# Fitting an antibody to the charged helices of an EexN family lipoprotein

A helical surface rich in lysine, arginine and acidic residues poses an awkward problem. A binder has to cover the nonpolar side chains scattered among them without stripping water from charges it cannot pair. The surface here belonged to an EexN family lipoprotein from Serratia fonticola, and the binder was an antibody Fv. All structures and binding outcomes described below were computed rather than measured.

Target sequence: MKLKVMLLIISSILISGCGEEEVKSKQWWIEHPEETVNKYLECKKSGKDTPNCRNISDASIHLSKIHEPMKRIAKEEADKIKKDRGL

Starting Fv: VH: QVQLVQSGAEVKKPGSSVKVSCKASGGSFSKSLIGWVRQAPGQGLEWVGSVIPLWGRKNYARKFQGRVTITADKSSNIAYMELTSLRFEDTAVYYCARGRGLGDSILANGLYSAMEVWGQGTTVTVSS VL: QSALTQPPSASGSPGQSVTISCTGTYNDDGDFDFVSWYQQHAGKVPKLMIFEVSKRASGVPDRFSGSKSGNTASLTVSGLQAEDEADYYCSSYDEDDQRIVFGGGTKLTVL

This is the structural model for those sequences.
């Protein structure tokens, strides 16, 4: 009984210590464009350098050529730069 | 004060690979665009590709797609350009250059990218 | 490389003005808002002269000016001096491919 309780405590600690999100491949993000849009905006806001943010950076470049919501985000970013610089 | 210092000259055989380094000092490395430009003897400037170090975001000129890998190491402030399957026509001076930072505009990575700071160049000679 | 077209050469006498053109494919509004110009003397690294169409880089004399009209950007060098003899490259951002492109270059000769 005490040994089972210790195992549960260790499992709980390990679960809490592994609060990092599951890493998904570039190809997975390309195949899930709606999730990629959401993750891209999250990564952009946080500025964190994580494996998923690296993978969605590559995926978002690909999707910005073929997926309308991502294409719109790319255009909005470009337009904001022009406006901020008086162009 | 931003400075870019490149690795030394290389002599390579056809079919081999070369990896040129570009160490940046001063300024923000993470959100800057690090571009690679080459110039063959007597020829014009030719864009090879770029990286934004933050997420390793890359763009390659279509001509080099499949042969070039551009990377950055944020912890050392070093960018790399690797060119594989070298041909005689890859003989050139390879420059790294730094463009302005993009702020929060990550997908629009070329729009601020006047190359303000240039490395000294790395001569790569491909000969048998 | 992309379709940025420059004349291969230009020339002028000391004190004159010379204009170098850079013409892109006319297929997107605003493609030329981020045109840059680089000077390269023989055996030297390129130097940024003009960015964002008309802004001079630090230390560039005001006799260098840039402009655009439609899909054509121009570099004008007034009060031409012997030291202005160099190769000049335009560059722009290709929004469709999200990368930088260079023109073929113009050799400016001071007569």
């Amino acid at each position: 009984m005490k040994l089972k309780v210790m195992l549960l405590i260790i499992s709980s600690i390990l679960i809490s210590g592994c609060g990092e999100e599951e890493v998904k491949s570039k190809q997975w993000w390309i195949e899930h464009p709606e999730e990629t849009v959401n993750k891209y905006l999250e990564c952009k806001k946080s500025g964190k350098d994580t494996p998923n943010c690296r993978n969605i950076s590559d995926a978002s470049i690909h999707l910005s050529k073929i997926h309308e919501p991502m294409k719109r985000i790319a255009k909005e970013e470009a337009d904001k730069i022009k406006k901020d610089r008086g162009l | 004060q931003v400075q870019l210092v490149q690795s030394g000259a290389e002599v390579k055989k056809p079919g081999s690979s070369v990896k040129v380094s570009c160490k940046a000092s001063g300024g923000s490395f993470s959100k800057s665009l690090i571009g690679w430009v080459r110039q063959a003897p007597g020829q014009g400037l030719e864009w090879v590709g770029s990286v934004i170090p933050l997420w390793g975001r890359k763009n390659y000129a279509r001509k080099f797609q499949g042969r070039v890998t551009i990377t950055a190491d944020k912890s050392s402030n070093i960018a790399y350009m690797e060119l594989t399957s070298l041909r005689f026509e890859d003989t050139a001076v390879y420059y790294c250059a730094r463009g302005r930072g993009l702020g929060d505009s990550i997908l629009a990575n070329g729009l601020y990218s006047a190359m303000e700071v240039w490395g000294q160049g790395t001569t790569v000679t491909v000969s048998s | 490389q992309s379709a940025l077209t420059q004349p291969p050469s230009a020339s002028g006498s000391p004190g004159q003005s010379v204009t170098i053109s850079c013409t892109g494919t006319y297929n997107d509004d605003g493609d030329f808002d981020f045109v840059s110009w680089y000077q390269q003397h023989a055996g030297k690294v390129p130097k940024l002269m003009i960015f964002e169409v008309s802004k001079r880089a630090s230390g560039v004399p005001d006799r260098f000016s840039g402009s655009k009209s439609g899909n054509t950007a121009s570099l004008t060098v007034s009060g031409l001096q012997a030291e202005d003899e160099a190769d000049y490259y335009c560059s722009s951002y290709d929004e469709d491919d999200q990368r930088i492109v260079f023109g073929g270059g113009t050799k400016l000769t001071v007569l």

HC and LC denote the antibody's heavy and light chains, each numbered sequentially from its first residue. Each mutant was made from the best design so far, the parent, and compared with it.

## Mutant 1

The first mutations were W to Y at HC position 55 and G to L at HC position 110. W55, in CDR-H2, lay against target C43, K44, D49, C53, R54 and S57 and hydrogen-bonded to the K48 backbone. G110 had no steady contact.

The mutant underperformed in silico and was dropped. It could not be placed reliably on the target. The smaller ring may have covered too little surface, or leucine may have strained CDR-H3.

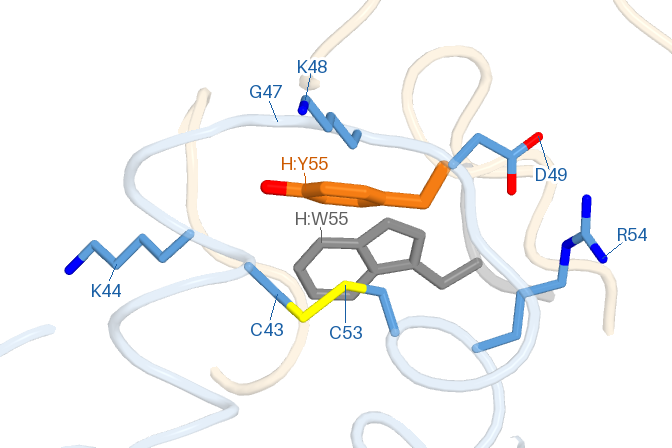
W to Y at HC position 55 is shown near target C43, K44 and R54, with the old side chain gray, the new one orange and target residues blue. These views use one predicted model apiece and draw its polar contacts as dashes; only those that persist from model to model count as bonds in the text.

## Mutant 2

N to F at HC position 59 was paired with Y to D at HC position 112. N59 made no lasting contact, while Y112, in CDR-H3, rested on target I81 and R85.

The model rated binding about as likely as before, so the parent stayed. F59 found no partner. D112 formed a salt bridge with target R85 but left I81, and LC D33 lost its bridge to target K82. The gains and losses may have cancelled.

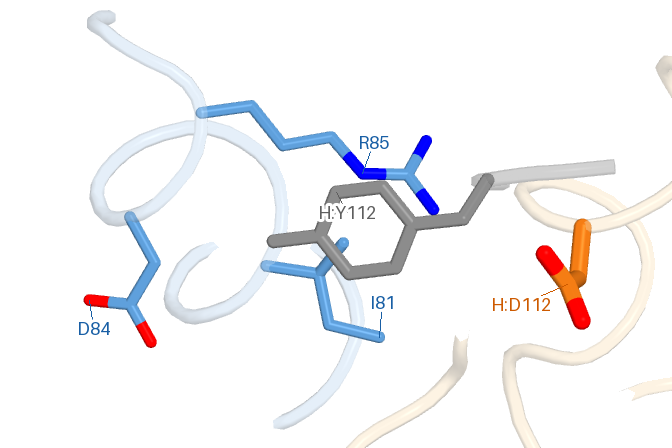
Y to D at HC position 112 is shown with target I81, D84 and R85.

## Mutant 3

Next came R to K at HC position 100 and Y to E at HC position 112. R100 held its positive charge close to target R85, which Y112 touched along with I81.

By the score this was a draw, and neither mutation was kept. K100 leaned on R85, and E112 was long enough to touch I81 while pairing with R85. Again, an acid beside this arginine brought no net benefit, perhaps because water competes well for exposed charges.

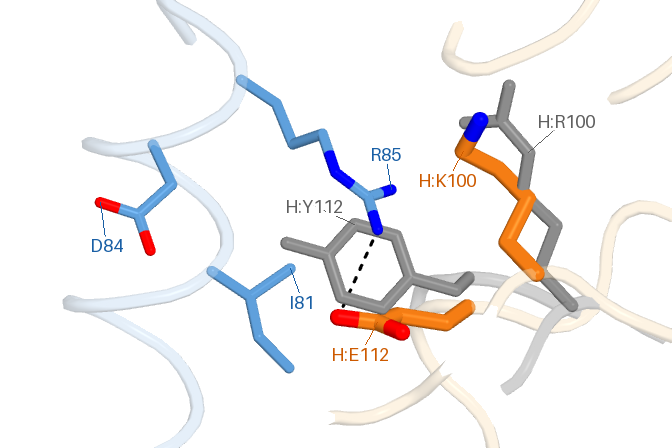
Y to E at HC position 112 and R to K at HC position 100 are shown with target I81, D84 and R85.

## Mutant 4

This mutant combined G to A at HC position 56 with D to S at LC position 33. G56 grazed target R54 and D58. D33 paired with target K82 and touched L87.

It performed much like the parent in silico and was set aside. A56 remained peripheral, and S33 touched K82 without a salt bridge, suggesting that this ion pair was dispensable.

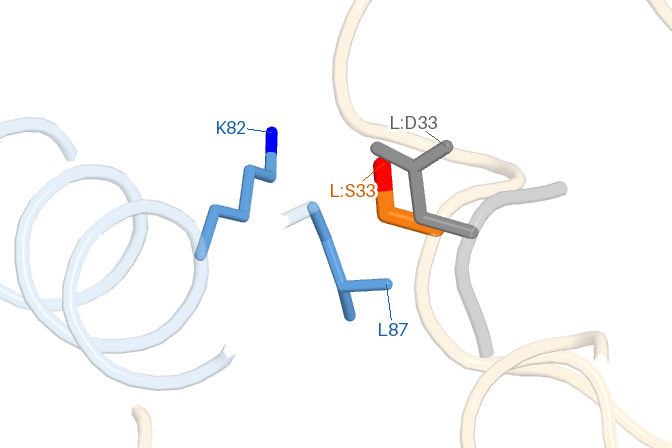
D to S at LC position 33 is shown beside target K82 and L87.

## Mutant 5

The only mutation was Q to D at LC position 98, a CDR-L3 residue that brushed target I61 and S64.

Predicted binding was essentially unchanged, and the parent was retained. D98 came near target K65 without forming a salt bridge, so the new charge probably earned little. HC Y112 also slipped off target I81.

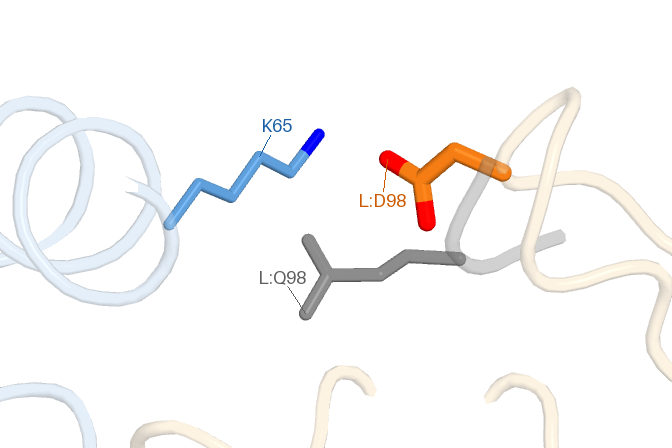
Q to D at LC position 98 is shown near target K65, with the old binder laid onto the new pose.

## Mutant 6

Three HC mutations came together: W to Y at position 55, I to D at position 106 and L to N at position 107. W55 covered the patch around target K44. The backbones of I106 and L107 hydrogen-bonded to target E77, the latter also to Y40. L107 itself sat among target Y40, S60, I61, M70, I73, A74 and E77.

The mutant was far inferior by the score and was discarded, with no dependable pose. An amide in a largely nonpolar pocket and an acid near E77 were both plausible liabilities, though neither could be separated from the loss of tryptophan.

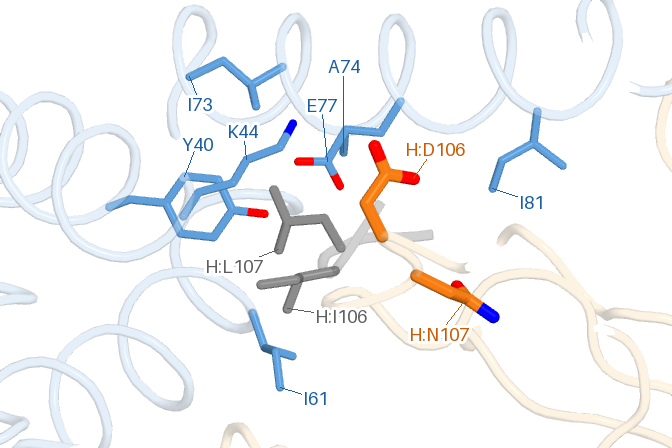
L to N at HC position 107 and I to D at HC position 106 are shown near target Y40, I61 and E77, with the mutant laid onto the parent's pose.

## Mutant 7

The mutations were L to Y at HC position 54, S to Y at HC position 105 and E to V at LC position 95. L54 skimmed target G47, D49 and R54, S105 lay against target I81, and E95 had no regular partner.

By the model this mutant was less likely to bind, and it went no further. Its placement was uncertain, leaving no contacts to interpret. A tyrosine at 105 may have crowded the helix, but the other mutations could also have been responsible.

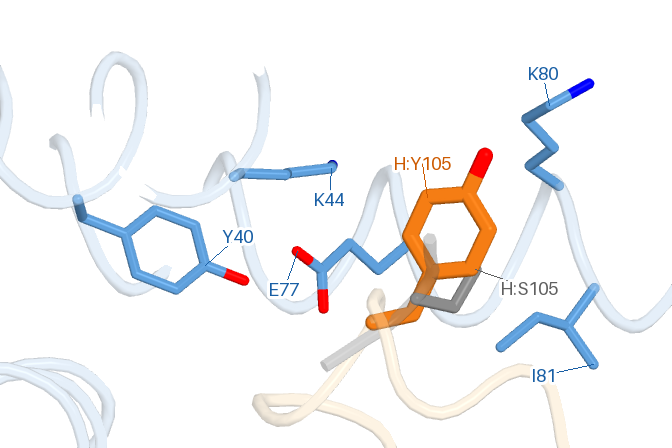
S to Y at HC position 105 is shown with target E77, K80 and I81.

## Mutant 8

R to S at HC position 57 accompanied A to H at HC position 108 and E to W at LC position 52. R57 touched target I61, A108 sat against target E77 and A78, and E52 formed a salt bridge with target R85.

The result was level with the parent in silico, so nothing was carried forward. The pose shifted. S57 made only a glancing contact, H108 touched target A78 and hydrogen-bonded to the A74 backbone, and W52 lay on R85. HC W55 moved from target D49 and C53 toward Y40. The interface apparently absorbed these changes by rearranging.

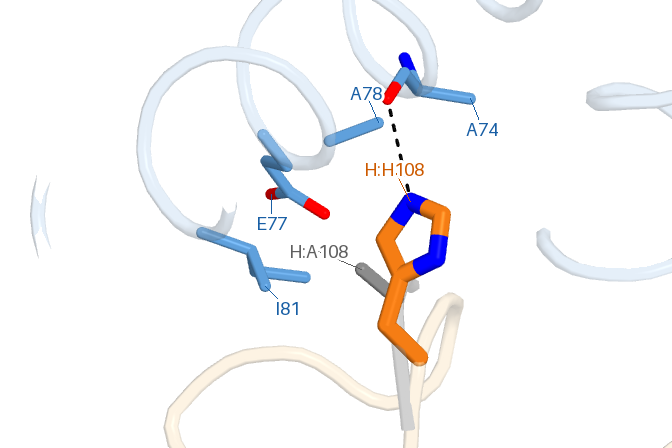
A to H at HC position 108 is shown with target A74, E77 and A78.

## Mutant 9

A single mutation, G to P at HC position 99, altered the base of CDR-H3, where the glycine had no steady contact with the target.

This mutant outperformed the parent in silico and replaced it. P99 did not engage the target either, but other contacts changed. HC R57 paired with target D58, HC D104 paired with target K44, and HC W55 traded target K48, D49 and C53 for Y40. Proline restricts the backbone, so it probably acted indirectly, by shaping the long loop.

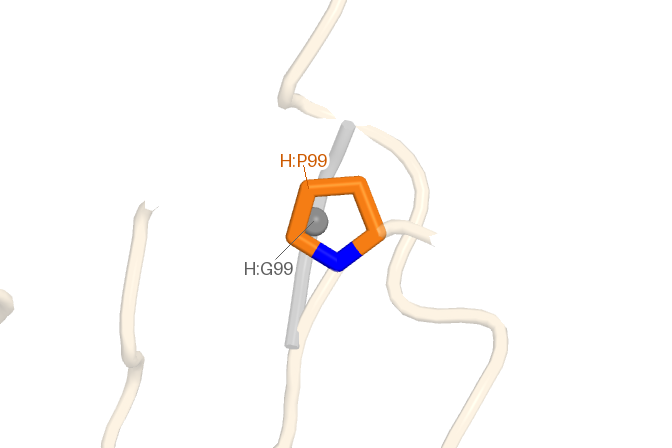
G to P at HC position 99 is shown with the old binder laid onto the new pose and no target residue close enough to draw.

## Mutant 10

G to F at HC position 103 was combined with L to H at HC position 107. G103 had no stable contact, whereas L107 nestled among target Y40, S60, I61, M70 and A74.

The pair was inferior by the score and was rejected. No convincing pose emerged. As with asparagine, a polar side chain at 107 may have suited the pocket poorly, although the loop might also have needed glycine at 103.

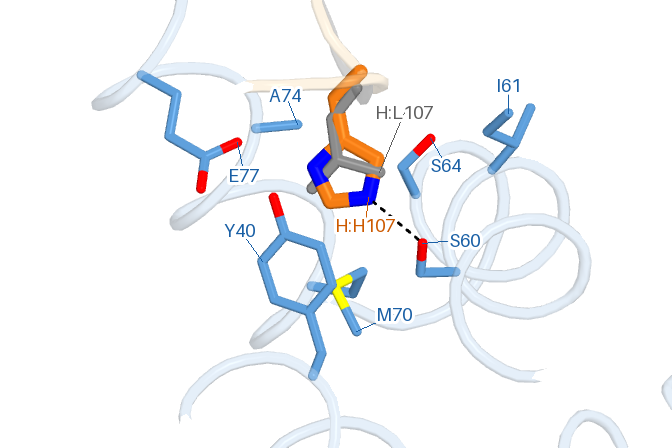
L to H at HC position 107 is shown among target Y40, I61, M70 and A74.

## Mutant 11

Here the mutations were L to I at HC position 54 and Y to L at HC position 112. L54 only just reached target G47, and Y112 rested on target I81.

The model found this mutant more likely to bind, and it became the parent. I54 settled against G47, while L112 only brushed I81 and R85. HC L102 now touched target K80 and D84, hydrogen-bonding to D84 through its backbone. A smaller residue at 112 may have let the loop settle, but the credit could not be divided between the mutations.

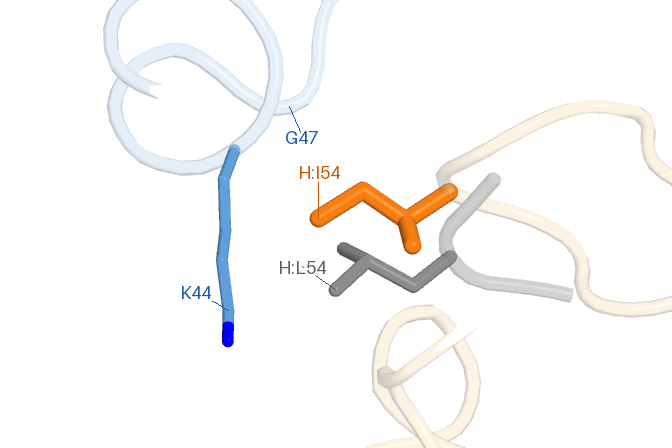
L to I at HC position 54 is shown beside target K44 and G47.

## Mutant 12

The lone mutation was I to L at HC position 106, where isoleucine lay against target Y40 and S57.

It underperformed in silico, and isoleucine stayed. L106 kept both contacts, reached target I61 and made a backbone hydrogen bond to E77, but HC L102 came away from target K80 and D84. Isoleucine branches nearer the backbone, which may have held the loop in a more suitable shape. New local contacts were evidently no guarantee of a better prediction.

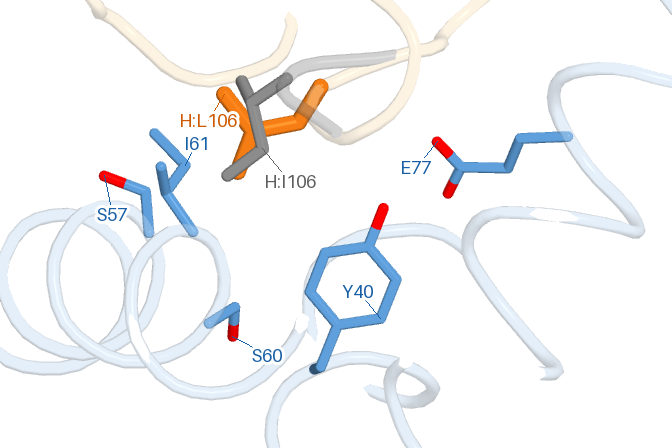
I to L at HC position 106 is shown with target Y40, S57, I61 and E77.

## Mutant 13

S to T at HC position 105 came with L to Y at HC position 112, restoring the original residue there. S105 hydrogen-bonded to target E77, and L112 lightly touched target I81 and R85.

By the model the mutant was much less likely to bind, and it was abandoned. T105 kept the hydrogen bond and reached I81, Y112 had no steady contact, and HC L102 again left target K80 and D84. Added bulk at either position may have displaced the loop, though the contacts hardly explained so large a drop.

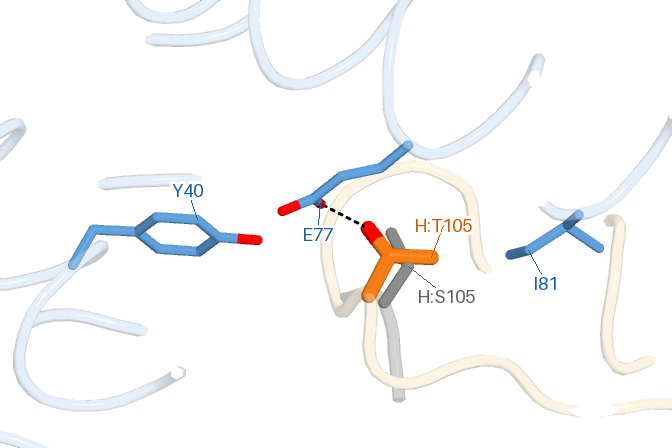
S to T at HC position 105 is shown with target Y40, E77 and I81.

## Mutant 14

The HC mutations were G to Y at position 101, L to F at position 107 and L to E at position 111. G101 grazed target D84, and L107 occupied the pocket by target Y40 and M70. L111 covered target A78, I81 and K82, with a backbone hydrogen bond to R85.

The score hardly distinguished mutant from parent, so the parent stood. Y101 lay on I81 and R85, and F107 extended its contacts to target S64 and E77. E111 retained only K82, without a salt bridge. Fuller packing at 107 may have been offset by losses at 111 and HC L102.

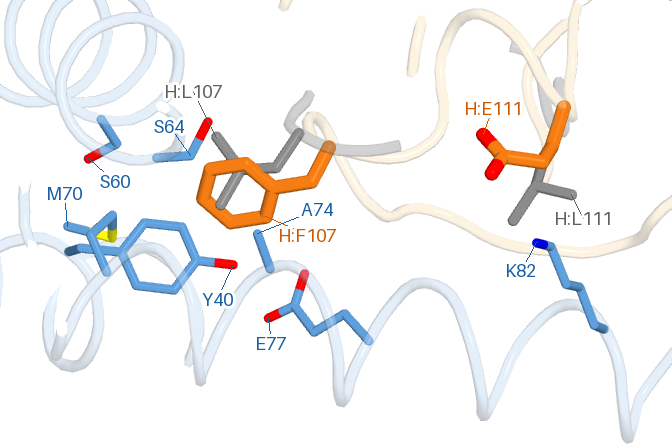
L to F at HC position 107 and L to E at HC position 111 are shown with target Y40, M70, A74 and K82.

## Mutant 15

A to G at HC position 108 removed just a methyl group, which had rested on target A78.

The mutant underperformed by a wide margin in silico and was not kept. G108 made no steady contact, although HC L107 gained target I73 and HC L112 gained target I81. In this parent, the methyl probably helped seat the loop, or the alanine usefully limited its flexibility.

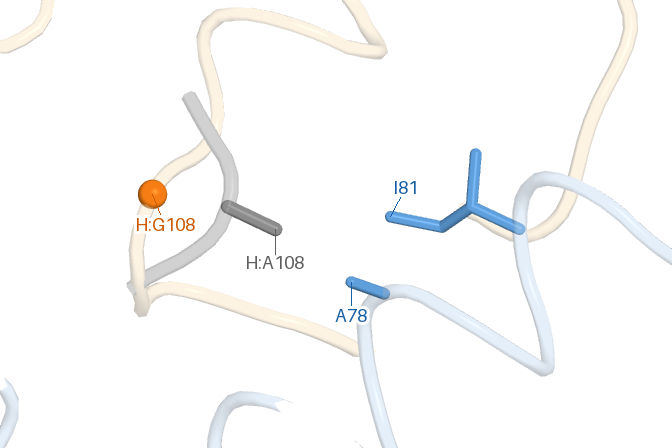
A to G at HC position 108 is shown beside target A78 and I81.

## Mutant 16

This mutant joined three HC mutations: L to F at position 107, A to G at position 108 and L to F at position 111. L107 sat in the pocket, A108 touched target A78, and L111 spanned target A78, I81 and K82.

It was superior by the score and became the parent. F107 added target S64 to the pocket contacts, G108 skimmed A78 and I81, and F111 lay on target K82 and R85, whose long side chains can pack against an aromatic face. LC D96 paired with target K65, and HC D104 gained a backbone hydrogen bond to target K44. HC L102 lost its hold on target K80 and D84, so that hold appeared not to be essential.

The glycine that had been costly alone was tolerated here. Perhaps the flanking rings anchored the loop, or needed its flexibility to fit.

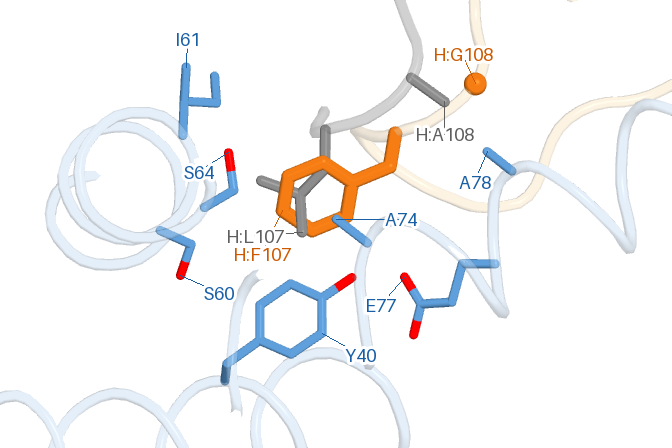
L to F at HC position 107 and A to G at HC position 108 are shown with target Y40, I61, S64, A74 and A78.

## Mutant 17

The mutations were W to Y at HC position 55, G to E at HC position 101 and Q to D at LC position 98. W55 lay on target Y40 and K44, G101 was just within reach of target R85, and Q98 touched target I61.

The model judged binding far less likely, and the parent was kept. Y55 left Y40 and K44, making a backbone hydrogen bond with target S57, and D98 scarcely reached I61. E101 paired with R85, but HC F111 lost that arginine and LC D96 lost target K65. The new ion pair apparently could not compensate for the disrupted contacts.

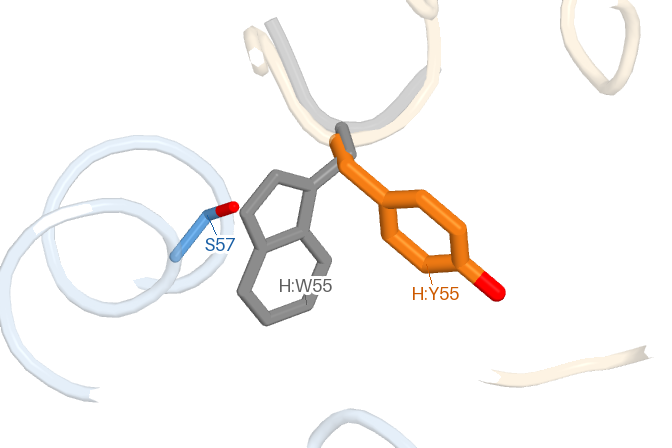
W to Y at HC position 55 is shown near target S57, with the old binder laid onto the new pose.

## Mutant 18

W to Y at HC position 55 and G to E at HC position 101 were then made without the LC mutation. As before, W55 rested on target Y40 and K44, and G101 grazed target R85.

This mutant was also far inferior by the score and was dropped, so the LC mutation was not needed for the decline. E101 again paired with R85, while Y55 only brushed target R54 and S57, and HC D104 lost its backbone hydrogen bond to K44. Every mutant carrying Y55 had underperformed, which implicated the loss of the broad indole ring, although that mutation was never tested alone.

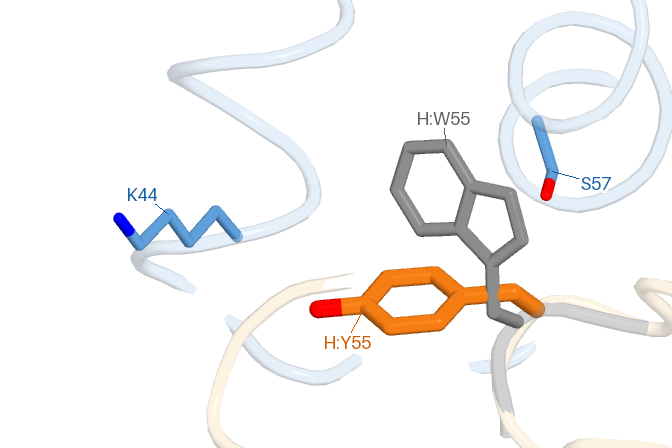
W to Y at HC position 55 is shown near target K44 and S57, with the old binder laid onto the new pose.

## The best design and what the target favored

Mutant 16 was the best design overall. It far outperformed the starting Fv in silico, and its interface was predicted with confidence. All its mutations were in the HC: L to I at position 54, G to P at 99, L to F at 107, A to G at 108, L to F at 111 and Y to L at 112.

Final Fv: VH: QVQLVQSGAEVKKPGSSVKVSCKASGGSFSKSLIGWVRQAPGQGLEWVGSVIPIWGRKNYARKFQGRVTITADKSSNIAYMELTSLRFEDTAVYYCARPRGLGDSIFGNGFLSAMEVWGQGTTVTVSS VL: QSALTQPPSASGSPGQSVTISCTGTYNDDGDFDFVSWYQQHAGKVPKLMIFEVSKRASGVPDRFSGSKSGNTASLTVSGLQAEDEADYYCSSYDEDDQRIVFGGGTKLTVL

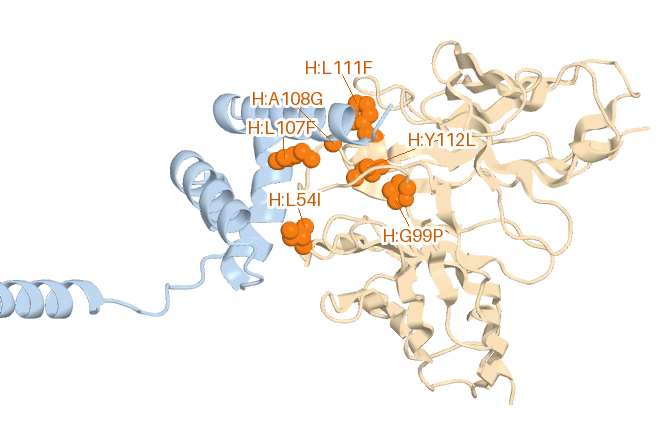
The final complex is shown with the target pale blue, the binder pale orange and the side chains that differ from the start as orange spheres.

The predictions favored an interface carried mainly by CDR-H3. HC 107 called for a large nonpolar side chain, leucine or phenylalanine, against target Y40, S60, I61, M70 and A74. Beside it, the preferred residues were isoleucine at HC 106, on target Y40 and S57, and a small serine at HC 105, hydrogen-bonded to target E77. Proline at HC 99 helped without any steady contact of its own.

Around this core, the best design placed HC W55 on target Y40 and K44, HC F111 on target K82 and R85, and HC L112 on target I81. Salt bridges lined the rim, joining HC R57 to target D58, HC D104 to target K80, LC E52 to target R85 and LC D96 to target K65.

The predictions argued against polar residues at HC 107, tyrosine at HC 55 and extra bulk at HC 105, though each was tested only alongside other mutations. They also disfavored leucine at HC 106, and glycine at HC 108 without the flanking phenylalanines. No mutant that added an acid beside target R85 outperformed its parent, so the model appeared to value nonpolar fit and loop shape above additional charge pairs.